# Designing a minibinder for an archaeal HTH protein

The target is an archaeal HTH iclR-type domain-containing protein, or possibly one domain of it.

Target sequence: MSDTKIFRRMPRKLLEKVAALPDMLKEPFVALYCLESSLNRPVKAAEVAKHIGKARAYTHSLLLQLERLGLVKTSKKGKVKLFSINPERGKKE

Starting binder: GPPELVKKIADLLRIIGKHPDSEEVWAALEKEYAELDKLTPSEEEAEEYVDQIRDALQEAIDEKEAS

Backbone model:
């Protein structure tokens, strides 16, 4: 599935929230959204980092910021931390 | 490819974020995405369409600022 098609399927309320993010958080969010949809599973920070061409540690810190903002959630499979889109992402505070 | 396309989409979001209350920018985005719903672009075509969307958003911004 192409990234363009996944972007078109973001609801307007979600697009509004992502557009309001600090600019440095936009690319990792879009990458996570696309990867989760393509892989149909939670995503490793290394996979997001590879997808956007950034360092793993830097990308991990950005994904944690997205989690703090409520757009991303974390989980674990064994020792591996995983990231996914928070299902509550369209909900207004 | 996919990293380039994600970067281009993030750039669109940056433009939109600078004009969050502009119905003209949102309308231009919606019009362009309605055209994309009719197509099944390759990755290379998708990059060109995102470039076209960016240009349409910029044109809407420029027109508003000129008025």
């Amino acid at each position: 599935m192409s990234d363009t098609k996944i972007f078109r399927r973001m609801p307007r309320k979600l697009l509004e929230k992502v557009a309001a993010l600090p600019d440095m958080l936009k690319e990792p969010f879009v990458a996570l959204y696309c990867l989760e949809s393509s892989l149909n599973r939670p995503v490793k920070a290394a996979e997001v980092a590879k997808h956007i061409g950034k360092a793993r540690a830097y990308t991990h810190s950005l994904l944690l910021q997205l989690e703090r903002l409520g757009l991303v959630k974390t989980s674990k499979k064994g020792k591996v931390k995983l990231f996914s889109i928070n299902p509550e992402r369209g909900k207004k505070e | 490819g996919p990293p380039e396309l994600v970067k281009k989409i993030a750039d669109l979001l940056r433009i939109i974020g600078k004009h969050p209350d502009s119905e003209e920018v949102w309308a231009a985005l919606e019009k362009e995405y309605a055209e994309l719903d009719k197509l099944t672009p390759s990755e290379e075509e998708a990059e060109e369409y995102v470039d076209q969307i960016r240009d349409a958003l910029q044109e809407a911004i420029d027109e508003k600022e000129a008025s």

All structures and binding changes here are computational predictions, unconfirmed by measurement.

## Round 1: p.Arg14Phe/p.Tyr33Ile

Problem: Binder Arg14 touches target Asp23 and Lys26, while binder Tyr33 meets target Phe7. What do phenylalanine and isoleucine do there?

Solution: Predicted affinity is lower, so the starting design remains the parent, the best so far. Ile33 still meets target Phe7, but Phe14 keeps only target Asp23, whose charge probably suits arginine better.

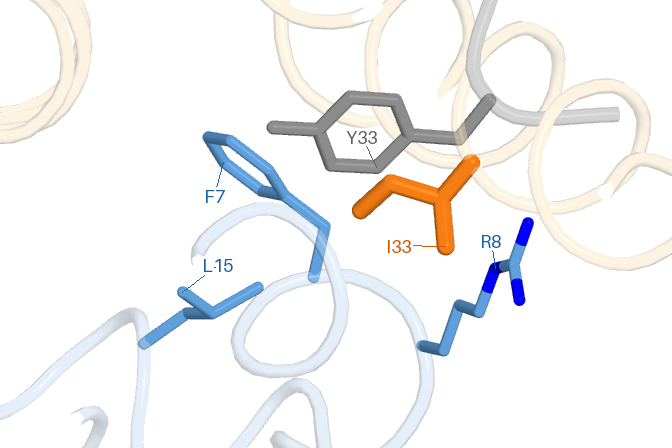
Mutation p.Tyr33Ile (old side chain gray, new orange) with target Phe7, Arg8 and Leu15 (blue). Here and below, any dashes link polar atoms that lie close in one sampled model; the description keeps to bonds found in a majority of the models.

## Round 2: p.Leu5Val/p.Ala10Asp/p.Arg14Gln/p.Gly17Asp

Problem: In binder helix 1, Leu5 has no steady partner, Ala10 meets target Lys26 and Glu27, Arg14 meets target Asp23 and Lys26, and Gly17 grazes target Ala19. How does a more acidic helix fare?

Solution: It is strongly disfavored by the calculation, with no reliable placement. Target Asp23 and Glu27 may repel it.

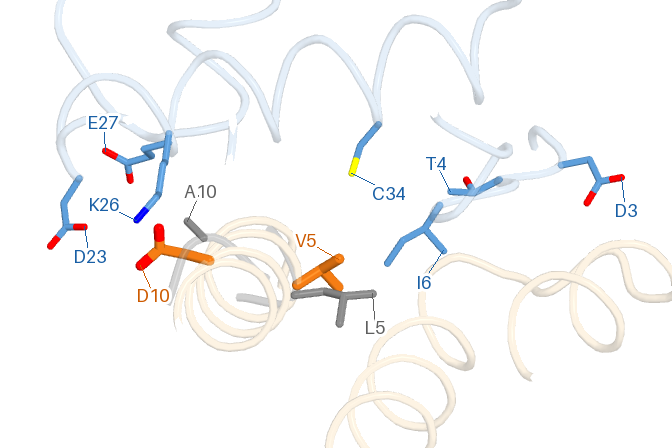
Mutations p.Ala10Asp/p.Leu5Val with target Asp3, Lys26 and Glu27.

## Round 3: p.Ile16Leu/p.Pro20Leu

Problem: Binder Ile16 touches target Ala19, while Pro20 in the following loop has no lasting contact. What if both become leucine?

Solution: The pair is predicted to boost binding and is carried forward. Leu16 keeps target Ala19 and Leu20 reaches target Ala20, plausibly extending the nonpolar interface.

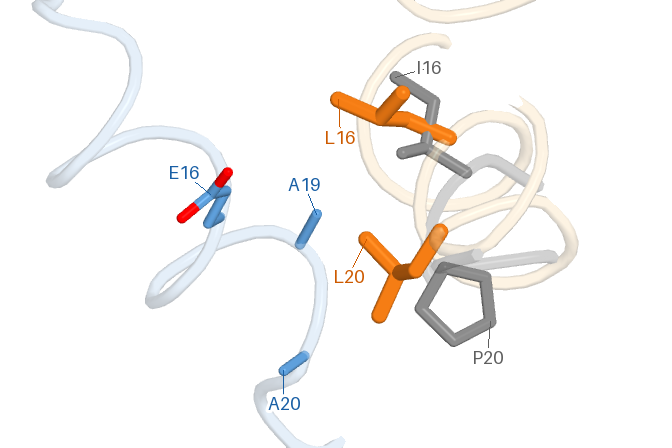
Mutations p.Ile16Leu/p.Pro20Leu with target Glu16, Ala19 and Ala20.

## Round 4: p.Leu13Phe/p.Val50Leu

Problem: Binder Leu13 rests against target Val18, Ala19 and Lys26, while Val50 in binder helix 3 lacks a steady partner. What follows from enlarging both?

Solution: Predicted affinity is higher, giving a new parent. The binder shifts, and its Phe13 adds target Phe7, Leu15 and Val30, plus a backbone hydrogen bond to Lys26. Binder Leu50 reaches target Thr4, so either mutation could be responsible.

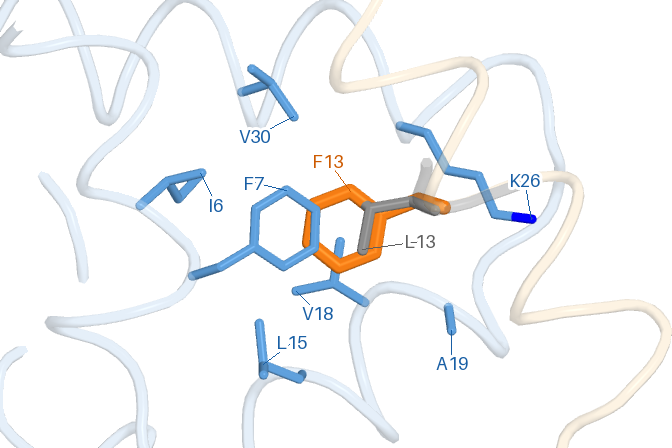
Mutation p.Leu13Phe with target Phe7, Val18 and Lys26.

## Round 5: p.Pro3Gln/p.Phe13Leu/p.Tyr33Phe/p.Leu39Val

Problem: Binder Pro3 touches target His51, and binder Phe13 holds its broad patch. Tyr33 contacts target Phe7 and Arg8 and hydrogen-bonds to the target backbone at Thr4 and Lys5. Binder Leu39 has no stable contact. What does replacing all four do?

Solution: The set is predicted to be beneficial and joins the parent. Gln3 meets target Ile52 and Gly53, and Val39 makes a backbone hydrogen bond with target Lys5. These gains may offset narrower contacts elsewhere: Leu13 returns to its original partners, and Phe33 keeps only target Phe7 and Arg8.

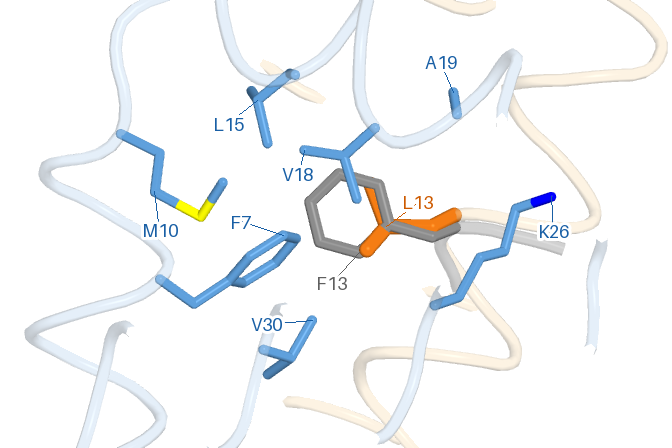
Mutation p.Phe13Leu with target Val18, Ala19 and Lys26.

## Round 6: p.Gln3Leu/p.Trp26Glu

Problem: Binder Gln3 touches target Ile52 and Gly53, and Trp26 in binder helix 2 covers target Arg12, Leu15 and Glu16. How do leucine and glutamate compare?

Solution: The variant is far less likely to bind, by the model, and its position is uncertain. Losing tryptophan's broad ring is a likely cause, though not isolated.

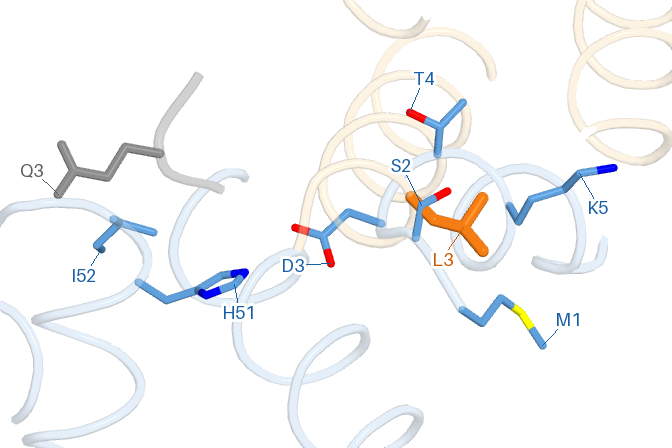
Mutation p.Gln3Leu, overlaid on the parent's pose, with target His51 and Ile52.

## Round 7: p.Lys7Arg/p.Ala10Ser/p.Leu13Phe/p.Phe33Tyr

Problem: Binder Lys7 brushes target Glu27, which binder Ala10 also contacts. Leu13 meets target Val18, Ala19 and Lys26; Phe33 meets target Phe7 and Arg8. What do somewhat larger residues bring?

Solution: They are predicted to diminish binding. All four keep their partners and Phe13 gains more, but binder Pro2 and Gln3 release target His51, Ile52 and Gly53. Extra central bulk may lift the helix tip.

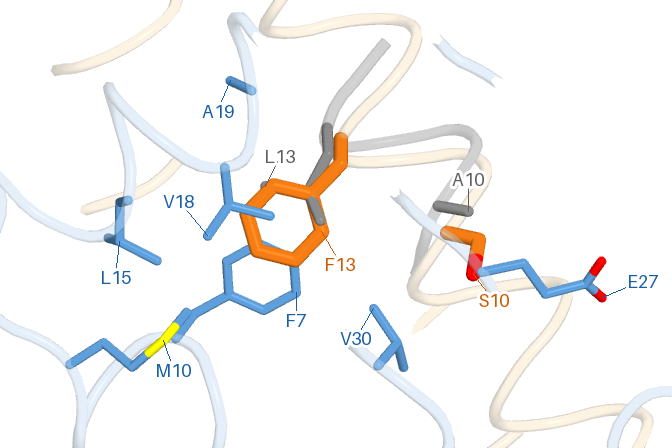
Mutations p.Leu13Phe/p.Ala10Ser with target Phe7, Met10 and Glu27.

## Round 8: p.Arg14Asp/p.Gly17Val/p.Phe33Val/p.Ala46Thr

Problem: Binder Arg14 forms a salt bridge with target Asp23, Gly17 grazes target Ala19, Phe33 meets target Phe7 and Arg8, and Ala46 touches target Thr4. What happens when all change?

Solution: Predicted affinity is much lower, and no dependable complex emerges. Reversing the charge beside target Asp23 plausibly contributes.

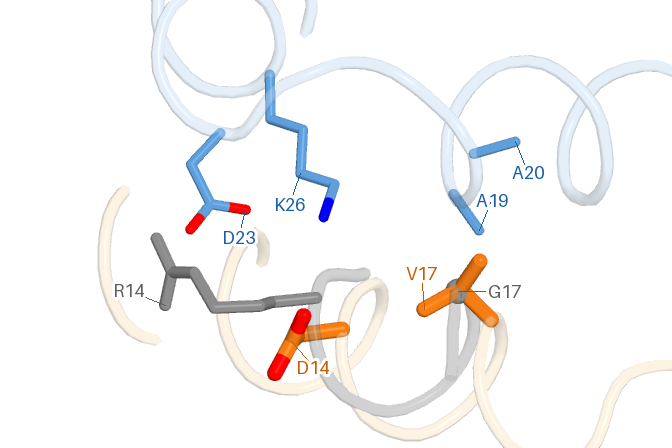
Mutations p.Arg14Asp/p.Gly17Val with target Ala19, Asp23 and Lys26.

## Round 9: p.Arg14Ala/p.Ala46Met

Problem: Binder Arg14 pairs with target Asp23, and Ala46 sits against target Thr4. What if the first shrinks and the second grows?

Solution: The calculation disfavors this. Ala14 touches target Lys26 and Met46 meets target Phe7 instead. The lost salt bridge, the added bulk or both may matter.

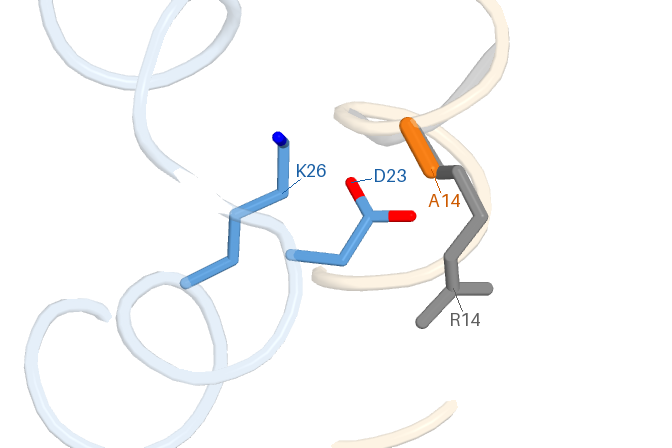
Mutation p.Arg14Ala with target Asp23 and Lys26.

## Round 10: p.Ala10Ile/p.Glu23Lys/p.Phe33Leu/p.Leu36Met

Problem: Binder Ala10 touches target Glu27, Glu23 pairs with target Arg12, Phe33 meets target Phe7 and Arg8, and Leu36 engages target Thr4, Lys5 and Arg8. How do their replacements fare?

Solution: They are predicted to be strongly deleterious. Ile10 adds target Val30, but binder Lys23, Leu33 and Met36 hold no steady contacts. Repulsion from target Arg12 may help loosen helix 2.

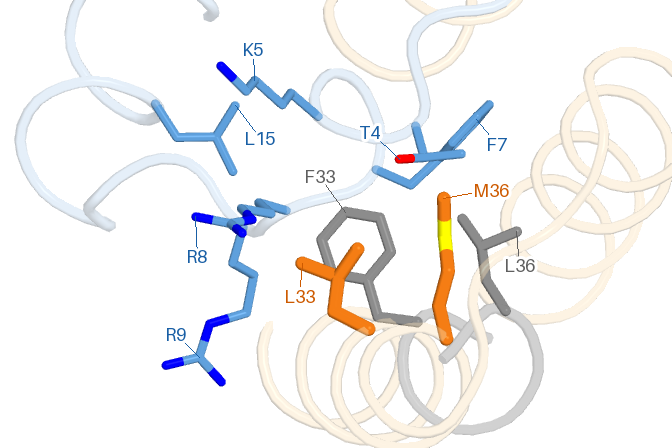
Mutations p.Leu36Met/p.Phe33Leu with target Thr4, Phe7 and Arg8.

## Round 11: p.Gln3Thr/p.Val6Arg/p.Leu12Asp/p.Asp37Phe

Problem: Binder Gln3 meets target Ile52 and Gly53; Val6 nestles among target Glu27, Val30, Ala31 and Ile52. Leu12 touches target Phe7, and Asp37 pairs with target Arg8. What does redistributing charge do?

Solution: Binding is far less likely, by the model, which finds no convincing arrangement. Charges at largely nonpolar contacts are probably costly, as is removing the partner of target Arg8.

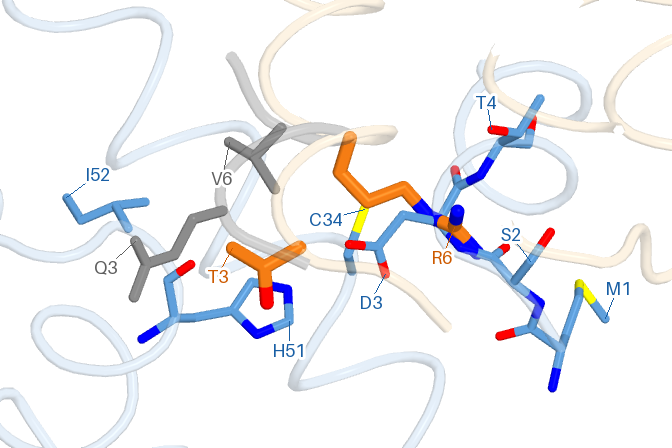
Mutations p.Val6Arg/p.Gln3Thr, overlaid on the parent's pose, with target Cys34, His51 and Ile52.

## Round 12: p.Leu12Val/p.Phe33Leu/p.Ala46Asp/p.Leu50Ile

Problem: Binder Leu12, Phe33 and Leu50 surround target Phe7, while binder Ala46 and Leu50 touch target Thr4. What comes of reshaping this cluster?

Solution: Predicted affinity falls sharply, leaving no trustworthy pose. Altered side-chain shapes and a possibly buried aspartate may spoil the fit.

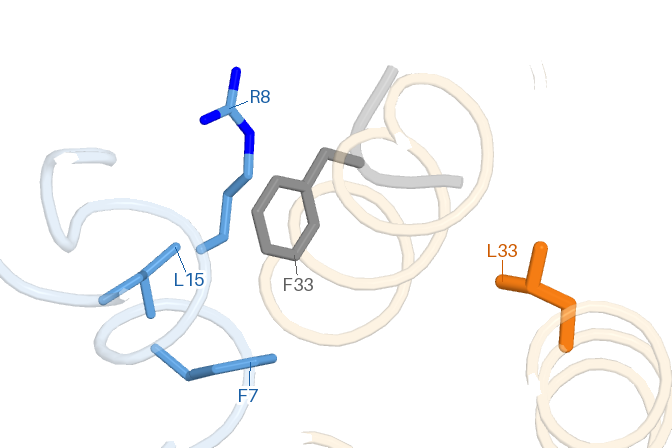
Mutation p.Phe33Leu, overlaid on the parent's pose, with target Phe7, Arg8 and Leu15.

## Round 13: p.Phe33Tyr/p.Ala46Leu

Problem: Binder Phe33 contacts target Phe7 and Arg8, and Ala46 contacts target Thr4. What do an added hydroxyl and a longer side chain do?

Solution: They are predicted to diminish binding greatly. Tyr33 trades target Arg8 for Leu15, and Leu46 trades target Thr4 for Phe7. Crowding may be why binder Leu36 also loses target Thr4.

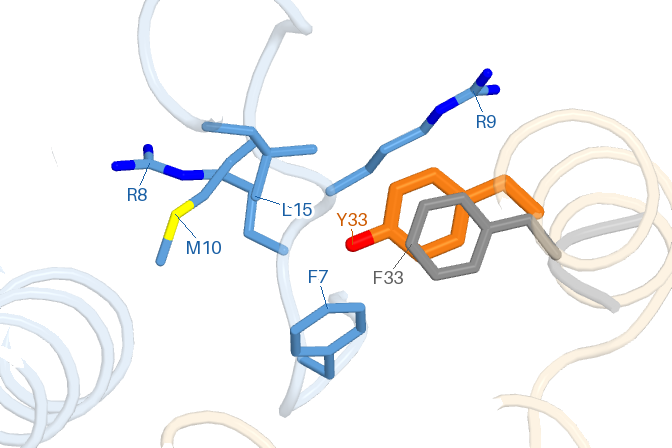
Mutation p.Phe33Tyr with target Phe7, Arg8 and Leu15.

## Round 14: p.Val39Ile/p.Ala46Ile

Problem: Binder loop residue Val39 has a backbone hydrogen bond with target Lys5, and Ala46 meets target Thr4. How does isoleucine fare at both?

Solution: Predicted affinity is lower, despite new salt bridges to target Arg9. Ile39 loses its bond and Ile46 moves to target Phe7, again suggesting little room at position 46.

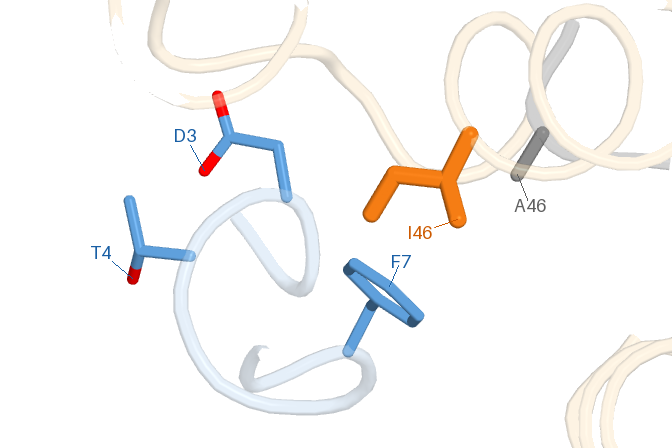
Mutation p.Ala46Ile with target Asp3, Thr4 and Phe7.

## Round 15: p.Glu23Asp/p.Asp37Glu

Problem: Binder Glu23 and Asp37 form salt bridges with target Arg12 and Arg8, respectively. What if the acids swap lengths?

Solution: The swap is predicted to be deleterious. Glu37 bridges target Arg8 and Arg9, but binder Asp23 loses target Arg12, which pairs with binder Glu30 instead. Val39 also loses target Lys5. Reach seems to matter alongside charge.

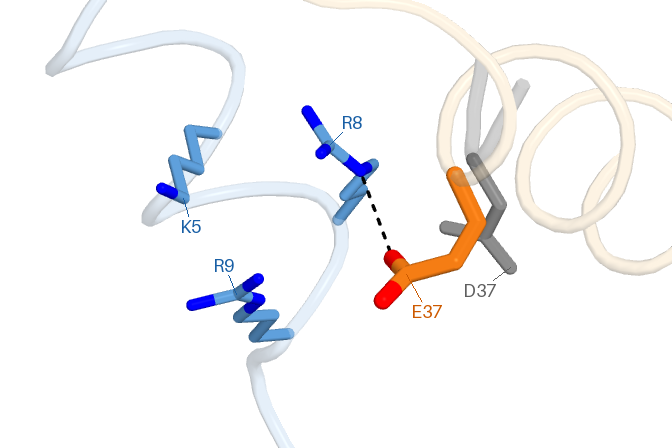
Mutation p.Asp37Glu with target Lys5, Arg8 and Arg9.

## Round 16: p.Leu16Met/p.Glu30Arg/p.Leu36Val/p.Asp37Asn

Problem: Binder Leu16 and Glu30 skim target Ala19 and Arg12, respectively. Leu36 engages target Thr4, Lys5 and Arg8, and Asp37 pairs with target Arg8. How does this less acidic set compare?

Solution: The calculation strongly disfavors it. The binder shifts: Met16 stays peripheral, Arg30 lies near target Arg12, and Val36 only grazes target Arg8, where binder Asn37 offers a hydrogen bond in place of the salt bridge. Poorer charge matching probably contributes.

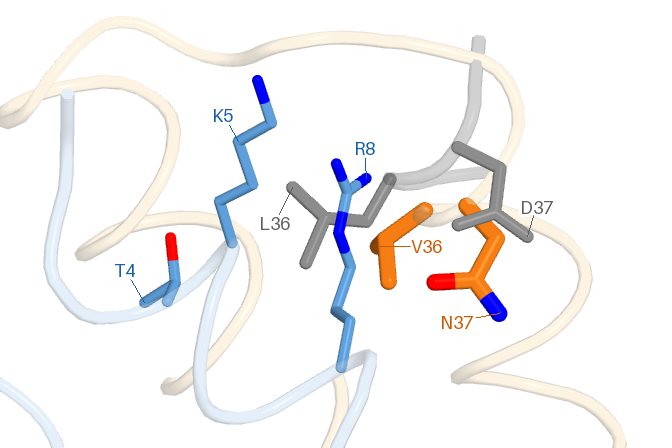
Mutations p.Leu36Val/p.Asp37Asn with target Thr4, Lys5 and Arg8.

## What does this target want?

The best design comes from round 5 and carries p.Pro3Gln/p.Ile16Leu/p.Pro20Leu/p.Tyr33Phe/p.Leu39Val/p.Val50Leu. Its predicted affinity is far higher than the starting binder's.

Final sequence: GPQELVKKIADLLRILGKHLDSEEVWAALEKEFAELDKVTPSEEEAEEYLDQIRDALQEAIDEKEAS

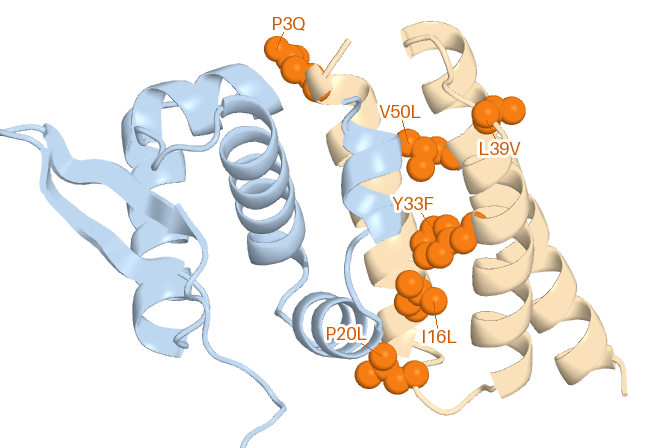
The final complex, with the target pale blue, the binder pale orange and changed side chains as orange spheres.

The predictions favor a nonpolar core: binder Ile9, Leu12, Phe33 and Leu50 around target Phe7, Val6 against target Val30, Leu13 against target Val18, and Trp26 across target Leu15. Around it they favor matched charges: binder Arg14 with target Asp23, Glu23 with target Arg12, and Asp37 with target Arg8. At the edges, binder Gln3 meets target Ile52, while binder Leu36, Val39 and a small Ala46 fit around target Thr4 and Lys5.

They disfavor charges in the core, reversed or missing salt bridges, loss of the rings at binder positions 26 and 33, and bulk at 46. Because every round combines mutations, each single-position preference remains an inference.